# Annotated edits to a nanobody against the HesB protein of Paenibacillus

The target is the Fe-S cluster assembly protein HesB from Paenibacillus, possibly shown here as a single domain. Proteins of this family help assemble iron-sulfur clusters. The binder is a nanobody, a single antibody domain that contacts its target mainly through three loops, CDR1 to CDR3. Both chains are numbered sequentially from their first residue.

Target sequence: MNLAIMEINLGGAVMNLRITETAVSCLKQEWGFTDGDYIRVYVRYASGGSEAYALGILREKPENNDQIIQMSSGGFFIYMKQSDLWFLEERNLTIDAKGEDLLFLIE

Starting binder sequence: QVQLQESGGGLVQAGGSLRLSCAASGSVTEVGAYGWYRQAPGKEREFVAAITRSGKLYYADSVKGRFTISRDNAKNTVYLQMNSLKPEDTAVYYCAVRVRRRNFFLYWGQGTQVTVSS

A model of the two together, with the target as the first chain:
Amino acid sequence: MNLAIMEINLGGAVMNLRITETAVSCLKQEWGFTDGDYIRVYVRYASGGSEAYALGILREKPENNDQIIQMSSGGFFIYMKQSDLWFLEERNLTIDAKGEDLLFLIE
Amino acid sequence: QVQLQESGGGLVQAGGSLRLSCAASGSVTEVGAYGWYRQAPGKEREFVAAITRSGKLYYADSVKGRFTISRDNAKNTVYLQMNSLKPEDTAVYYCAVRVRRRNFFLYWGQGTQVTVSS
Repeated sequence: MNLAIMEINLGGAVMNLRITETAVSCLKQEWGFTDGDYIRVYVRYASGGSEAYALGILREKPENNDQIIQMSSGGFFIYMKQSDLWFLEERNLTIDAKGEDLLFLIE
Repeated sequence: QVQLQESGGGLVQAGGSLRLSCAASGSVTEVGAYGWYRQAPGKEREFVAAITRSGKLYYADSVKGRFTISRDNAKNTVYLQMNSLKPEDTAVYYCAVRVRRRNFFLYWGQGTQVTVSS
């Protein structure tokens, strides 16, 4: 199983943003994303209770002057803003999928 | 089972300073990273600042040079020193905490109001 990998250098630290072929397929088949779409990975807030993953996705183009990191895979542009990177603590992020759900793995 | 208690909010004149605190307590044995977010009325919650376990600092462009985040690991407390406050800094400020073994989750505080009058 192949990973799409892009290494990102953040002031002497190397951080990888990765997506599995399973996740690419899930985005196309279950979430309705198509070629050319921008996919923002972001820190969600959740008030009021149940444990939800702190990361989510949005179909959203970056704004002018956004400072971002990004990769291209499966016809998508997948990115995070600099303001969301603190959550990763300089670790790698892999976007995977199980069934219809995305999984975010920080390693 | 992490409880977060923000404090230090209040009313201040433009140009003034406030120091926010957020104490983490409960079952937390190893706090990883802290973040501060804020939400103004009618707006989405936005990132302000963060400090990782390694001490790396992150700031929103709108607060760079005016706000300083720091942490006291012995007290499981994060601070936000806010100087040169502007009316546009008016918001509820929320503390967020990631613990090391719960990489996928954030714990959020209840928020503390900061109001900057012109």

The site has two parts. One is the end of a helix, where the target's Trp86 and Phe87 offer a broad aromatic surface, followed by a loop carrying two acidic residues, Glu89 and Glu90. The other is a strand running through the target's Glu51, Ala52 and Tyr53, with Phe104 and Ile106 on a strand nearby. In the starting model, the binder's CDR1, CDR2 and part of its framework gather around Trp86, while CDR3 reaches from Glu89 across to the strand.

Every structure and every binding outcome below was computed from predicted interfaces; none has been measured in a laboratory.

## R98N

Arg98 sits in the binder's CDR3. Its side chain hydrogen-bonded to the backbone of the target's Phe87 and formed a salt bridge with Glu89, but it also lay close to the target's Arg91, which has the same charge. This edit put a shorter, uncharged asparagine there.

There is reason to expect that R98N makes binding to the target stronger, so the edit was carried forward.

In the model, Asn98 kept the hydrogen bond to the backbone of Phe87 and gave up the salt bridge. The binder's neighboring Arg100 now paired with Glu89 instead, though it also came near Arg91. Perhaps the shorter side chain cost little because another arginine took over the charge pairing; the contacts do not fully explain the gain.

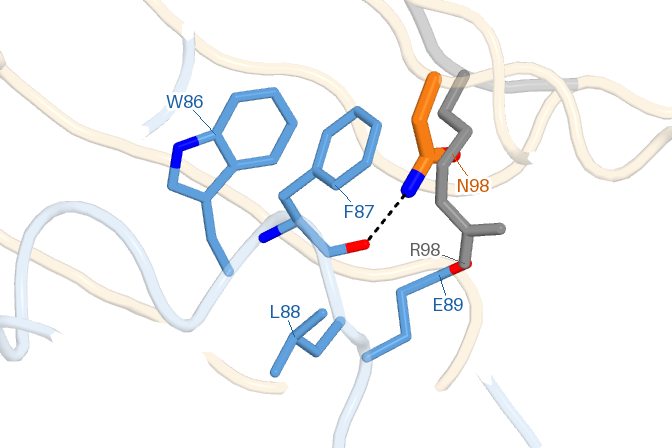
R98N in close-up, with the old side chain in gray, the new one in orange and the target's Trp86, Phe87, Leu88 and Glu89 in blue. Here and below, any dashes link polar atoms that lie close in one sampled model; only those that persist from model to model count as bonds in the text.

## N98K + R101P

This candidate revisited position 98, replacing the new asparagine with lysine, and also changed Arg101 to proline. Asn98 touched the target's Phe87 and hydrogen-bonded to its backbone. Arg101, also in CDR3, had no steady contact with the target.

It is N98K + R101P whose consequences for binding are reported here: binding is predicted to improve. Both edits joined the running best.

Lys98 kept the hydrogen bond to Phe87 and added a salt bridge with the target's Glu89. Pro101 still touched nothing steadily. The restored positive charge beside an acidic residue is a plausible source of the gain, but the edits were made together, so proline's share is unknown.

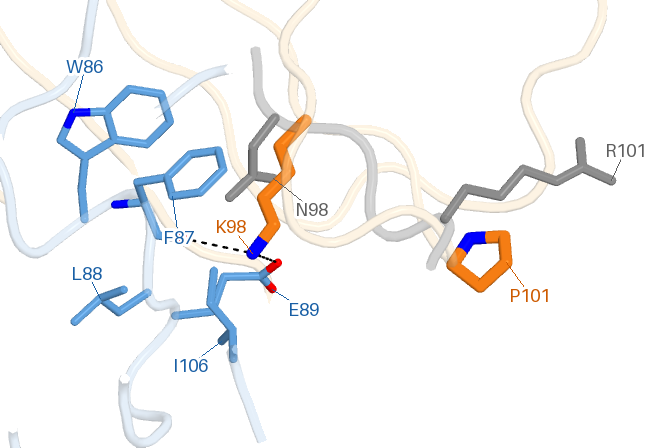
N98K + R101P in close-up, with the target's Trp86, Phe87, Leu88, Glu89 and Ile106.

## Y107T

Tyr107 lies near the end of CDR3, where its large aromatic side chain rested against the target's Glu51. Threonine is much smaller and is not aromatic.

The Y107T variant is predicted to bind the target worse, and the running best kept its tyrosine.

Thr107 had no steady contact with the target. The likely reason is lost size: threonine is too short to cover the surface that tyrosine had covered. Some contacts elsewhere shifted as well, including the loss of the binder's Arg45 against the target's Tyr45.

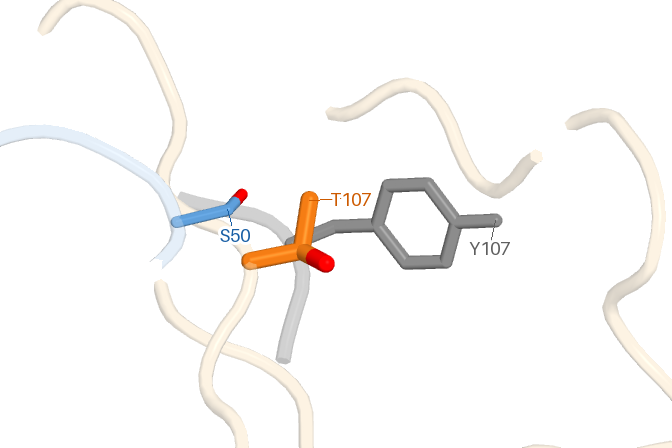
Y107T in close-up beside the target's Ser50, with the old binder laid onto the new pose.

## Y58N + A96M

Both edits fell around the target's Trp86. Tyr58, in CDR2, lay against Gln82, Leu85 and Trp86 of the target's helix, and became asparagine. Ala96, at the start of CDR3, touched Trp86 with its small side chain, and became the much longer methionine.

Following Y58N + A96M, this binder is predicted to bind the target far more weakly. Neither edit was kept.

The model did not settle on a trustworthy placement for this candidate, so its new contacts cannot be read. One edit removed an aromatic ring from the tryptophan's surroundings and the other added bulk, and either could plausibly disturb the fit. The trial cannot say which mattered more.

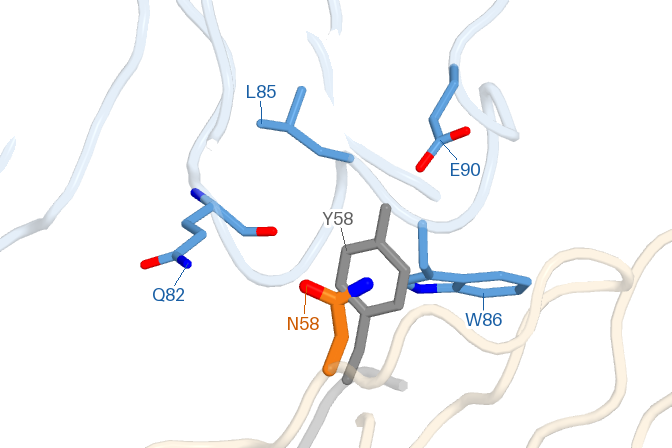
The Y58N edit in close-up, with the target's Gln82, Leu85, Trp86 and Glu90.

## Y107L

Here position 107 was tried again, from the same running best. Tyr107 still lay against the target's Glu51; leucine is smaller and wholly nonpolar, but bulkier than threonine.

There is reason to expect that Y107L makes binding to the target neither stronger nor weaker. The running best stayed as it was.

Leu107 touched both Ser50 and Glu51 of the target. Its bulk probably suffices to cover this patch without an aromatic ring. The model did lose a hydrogen bond between the binder's Asn103 and the backbone of the target's Ile106, with no clear predicted penalty overall.

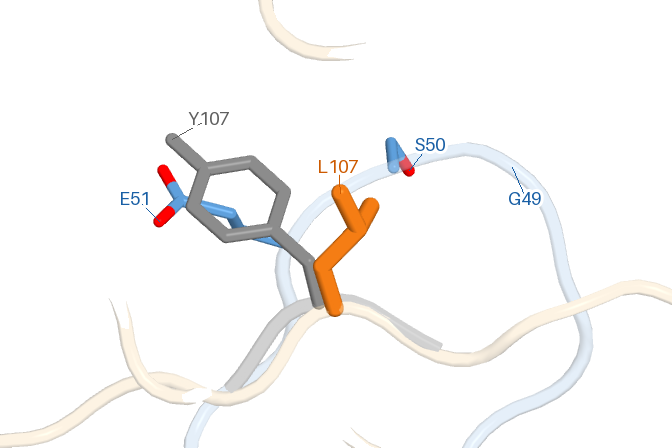
Y107L in close-up, with the target's Gly49, Ser50 and Glu51.

## F105I

Phe105, in the middle of CDR3, lay along the target's strand against Glu51, Ala52 and Tyr53. Isoleucine keeps the oily character but gives up the ring.

It is F105I whose consequences for binding are reported here: binding is predicted to hold, with no gain to carry forward.

Ile105 met the same three target residues. It seems that a branched nonpolar side chain can do the work of the aromatic one here.

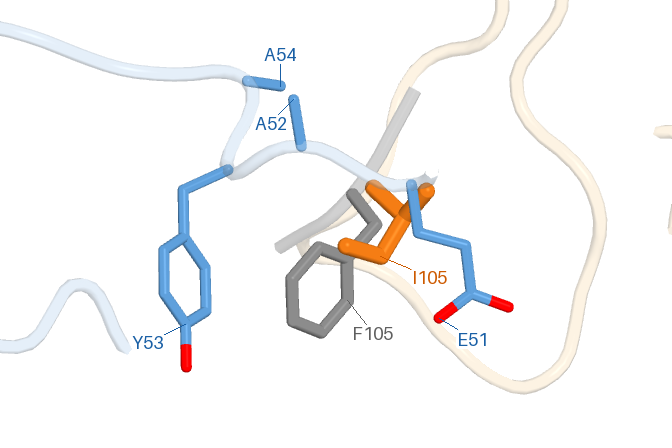
F105I in close-up, with the target's Glu51, Ala52, Tyr53 and Ala54.

## K98H + F105V

This candidate changed both ends of the CDR3 contact. Lys98 held its salt bridge with the target's Glu89 and its hydrogen bond to the backbone of Phe87; it became histidine. Phe105, against Glu51, Ala52 and Tyr53, became valine, which is smaller than isoleucine.

The K98H + F105V variant is predicted to bind the target worse, so both edits were dropped.

His98 still touched Phe87 but lost the hydrogen bond and the salt bridge, while Val105 reached only Glu51. A new salt bridge between the binder's Lys56 and the target's Glu90 did not make up the difference. Weaker charge pairing and lost nonpolar contact are both reasonable suspects, and the trial does not separate them.

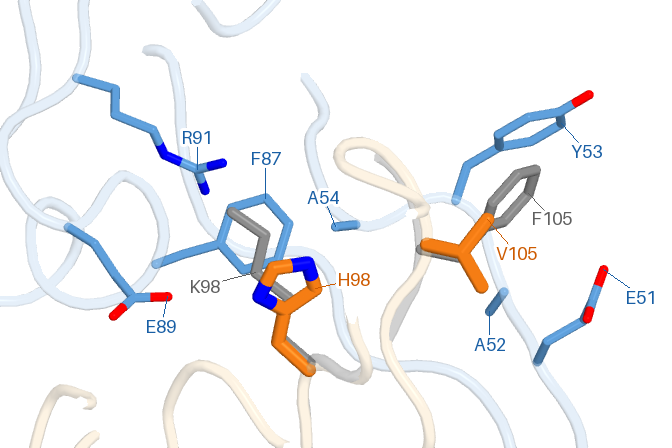
K98H + F105V in close-up, with the target's Glu51, Ala52, Tyr53, Ala54, Phe87, Glu89 and Arg91.

## L106D

Leu106, in CDR3, bridged the two halves of the site. Its side chain lay among the target's Ala54, Trp86 and Phe87, and its backbone hydrogen-bonded with that of Ala52. Aspartate is of similar size but carries a negative charge.

Following L106D, this binder is predicted to bind the target far more weakly, and leucine stayed.

No reliable pose emerged, so no new contacts can be described. The probable cause is the placing of a charge among nonpolar and aromatic neighbors that offer it no partner.

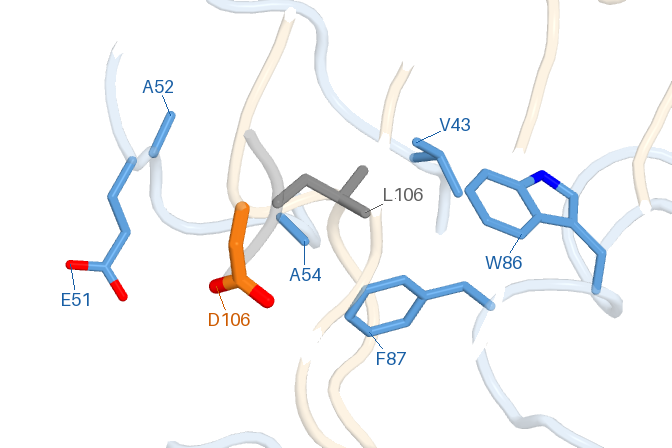
L106D in close-up, with the variant laid onto the earlier design's pose beside the target's Val43, Glu51, Ala52, Ala54, Trp86 and Phe87.

## G35K

Gly35, in CDR1, has no side chain and made only marginal contact with the target's Trp86. Lysine brings a long, flexible, positively charged one.

There is reason to expect that G35K makes binding to the target much weaker. The glycine was retained.

Again the predicted pose was too uncertain to interpret. The inference is one of space: a long side chain probably does not fit where glycine left room near the tryptophan.

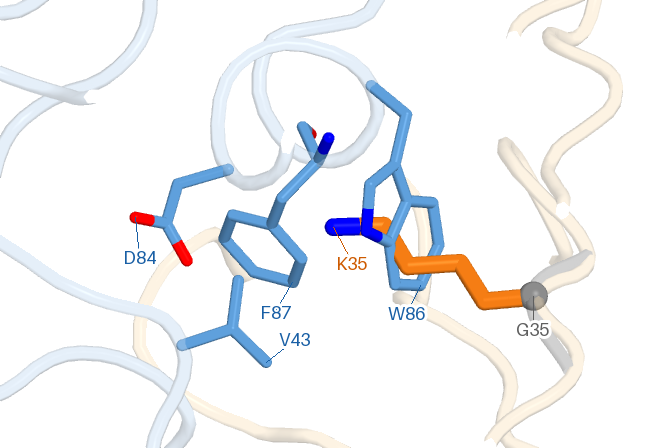
G35K in close-up, with the variant laid onto the earlier design's pose beside the target's Val43, Asp84, Trp86 and Phe87.

## F104L

Phe104 of the binder, in CDR3, lay against the target's Tyr53, and its backbone hydrogen-bonded with that of Ala54. Leucine is smaller and more flexible, and still nonpolar.

It is F104L whose consequences for binding are reported here: binding is predicted to improve, and the edit was carried forward.

Leu104 kept both contacts and added two more, with the target's own Phe104 and with Ile106. The binder's Arg102 also came to lie against Glu51. A more compact nonpolar side chain may simply suit this oily patch better.

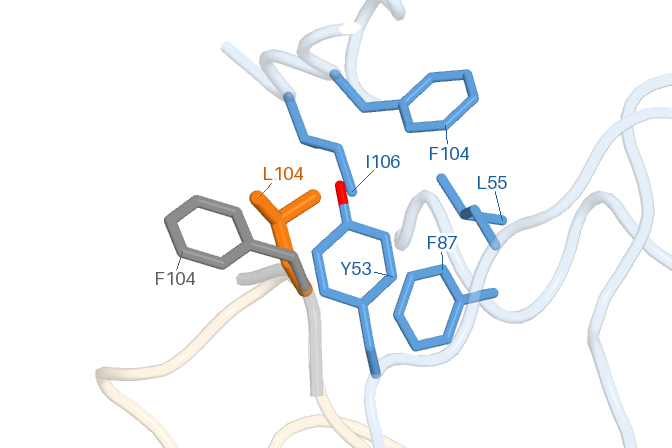
F104L in close-up, with the target's Tyr53, Leu55, Phe87, Phe104 and Ile106.

## F105Q + L106P

Two neighbors in CDR3 changed together. Phe105 covered the target's Glu51, Ala52 and Tyr53; glutamine is polar. Leu106 touched Ala54, Trp86 and Phe87 and shared a backbone hydrogen bond with Ala52; proline is rigid.

The F105Q + L106P variant is predicted to bind the target far worse, and neither edit was kept.

Gln105 touched only Ala54, and Pro106 only Phe87, with the backbone hydrogen bond to Ala52 gone. Proline's ring limits backbone hydrogen bonding, which may account for part of the loss, but the two edits cannot be told apart.

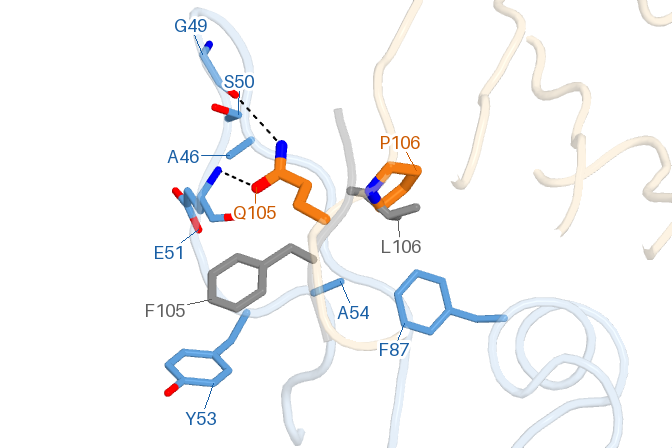
F105Q + L106P in close-up, with the target's Ala46, Gly49, Ser50, Glu51, Tyr53, Ala54 and Phe87.

## A33F + R102H

Ala33, in CDR1, nestled against the target's Trp86 and Glu89; phenylalanine is far larger. Arg102, in CDR3, formed a salt bridge with Glu51; histidine is shorter and carries less positive charge at neutral pH.

Following A33F + R102H, this binder is predicted to bind the target far more weakly. The running best was unchanged.

The pose could not be trusted, so the new contacts remain unknown. Crowding at position 33 and weaker charge pairing at 102 are both possible causes, and nothing here divides the blame.

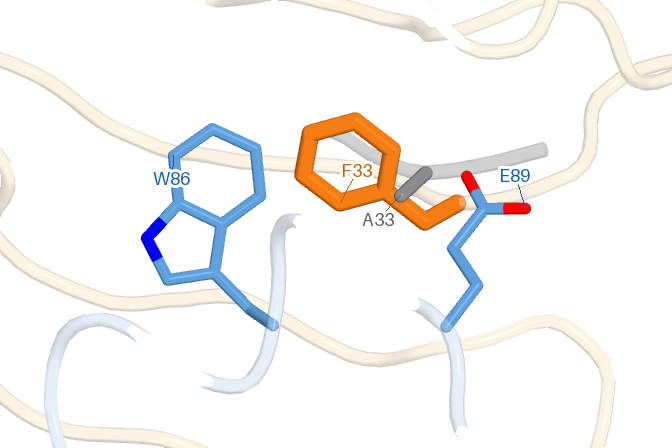
The A33F edit in close-up, with the target's Trp86 and Glu89.

## K56E

Lys56, in CDR2, rested against the target's Glu90, without a steady salt bridge in the running best. Glutamate reverses its charge.

There is reason to expect that K56E makes binding to the target neither stronger nor weaker, so the lysine stayed.

Glu56 still touched Glu90 despite the like charges. This pairing probably lies where charge counts for little. Small new contacts elsewhere, to the target's Leu10 and Val43, may also have offset some repulsion.

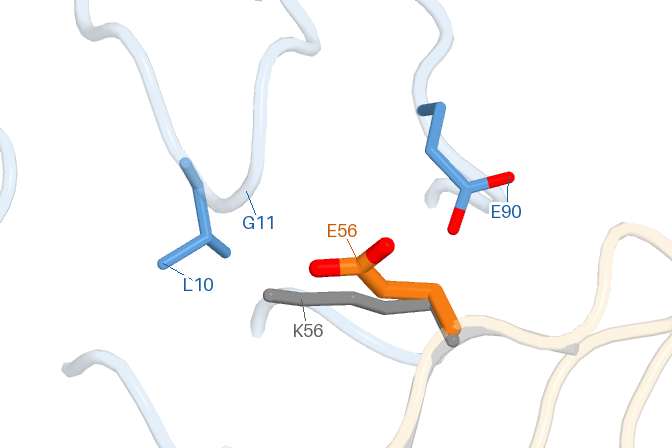
K56E in close-up, with the target's Leu10, Gly11 and Glu90.

## K98E

Lys98 still held its salt bridge with the target's Glu89 and its hydrogen bond to the backbone of Phe87. This edit, made alone, reversed the charge.

It is K98E whose consequences for binding are reported here: binding is predicted to worsen greatly. Lysine remained in place.

Glu98 kept its contact with Phe87 and formed a salt bridge with the target's Arg91, but lost the hydrogen bond and the pairing with Glu89. A negative side chain beside an acidic residue is the likely problem, and the new partner did not compensate.

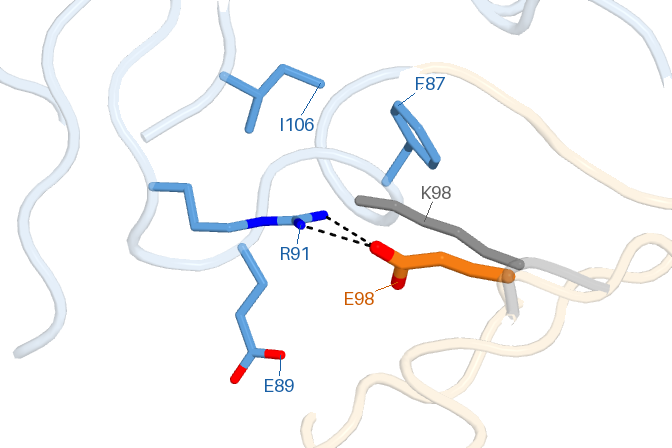
K98E in close-up, with the target's Phe87, Glu89, Arg91 and Ile106.

## K56S

Position 56 came up once more, with Lys56 again resting against the target's Glu90. Serine is small, polar and uncharged.

The K56S variant is predicted to bind the target about as well, which left the running best as it was.

Ser56 formed a hydrogen bond to Glu90. That polar contact may stand in for what the longer lysine provided.

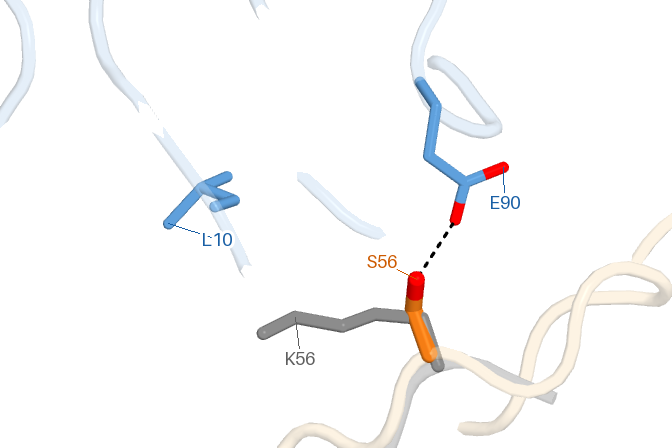
K56S in close-up, with the target's Leu10 and Glu90.

## Y58M + F105M

The last candidate put methionine at two aromatic positions. Tyr58 lay against the target's Gln82, Leu85 and Trp86, and Phe105 against Glu51, Ala52 and Tyr53.

Following Y58M + F105M, this binder is predicted to bind the target more weakly, and both edits were dropped.

Both methionines touched the same target residues as before, so the direct contacts do not explain the result. What changed was nearby: the binder's Thr52 lost its contacts with Trp86 and Glu90. Loss of an aromatic ring near Trp86 may contribute, but that is only a guess.

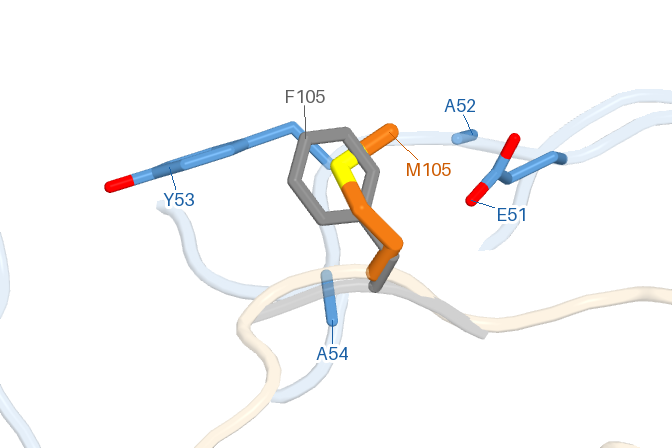
The F105M edit in close-up, with the target's Glu51, Ala52, Tyr53 and Ala54.

## The overall best

The best design is the one reached with F104L. Relative to the start it carries R98K, R101P and F104L, and it is predicted to bind far better than the starting binder.

Final binder sequence: QVQLQESGGGLVQAGGSLRLSCAASGSVTEVGAYGWYRQAPGKEREFVAAITRSGKLYYADSVKGRFTISRDNAKNTVYLQMNSLKPEDTAVYYCAVKVRPRNLFLYWGQGTQVTVSS

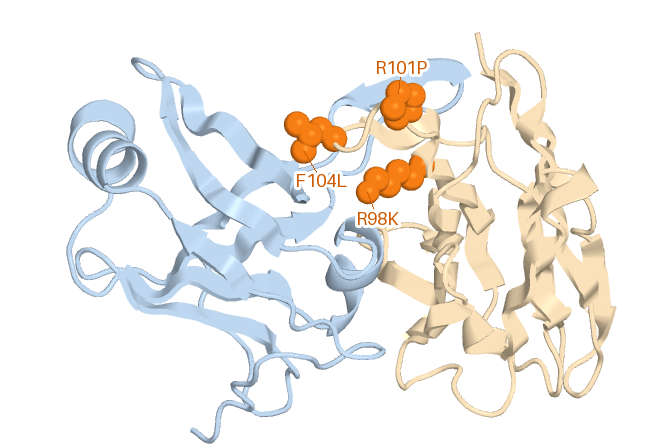
The whole final complex, with the target in pale blue, the binder in pale orange and the side chains that differ from the start shown as orange spheres.

## What this target wants from a binder

The predictions favor a CDR3 that is nonpolar where it meets the strand and positively charged where it meets the acidic loop. At position 106, leucine fills the space between the strand and Trp86. Aspartate there was strongly disfavored, and proline fared badly alongside another edit. At 104, compact leucine was preferred to phenylalanine. At 105, isoleucine matched phenylalanine, while valine, glutamine and methionine appeared only in weaker pairs, so their own effects are uncertain. Position 107 needs bulk more than a ring: leucine served, threonine did not.

At 98, the predictions favor a side chain that hydrogen-bonds to the backbone of Phe87, ideally with a positive charge for Glu89. Asparagine improved on arginine, and lysine arrived with a further gain shared with R101P. Glutamate is the clear choice to avoid; histidine is doubtful, having been tested only in a pair. Arg102 facing Glu51 looks worth keeping on the same charge logic, though it too was changed only in company.

Around Trp86, the predictions favor leaving the close fit alone. Gly35 should stay small, and Ala33 and Ala96 probably should as well, though their larger replacements were never tried singly. Tyr58 also seems worth keeping, with the same caution. Position 56, by contrast, tolerated lysine, glutamate and serine alike, which makes it a place to adjust other properties rather than to seek tighter predicted binding.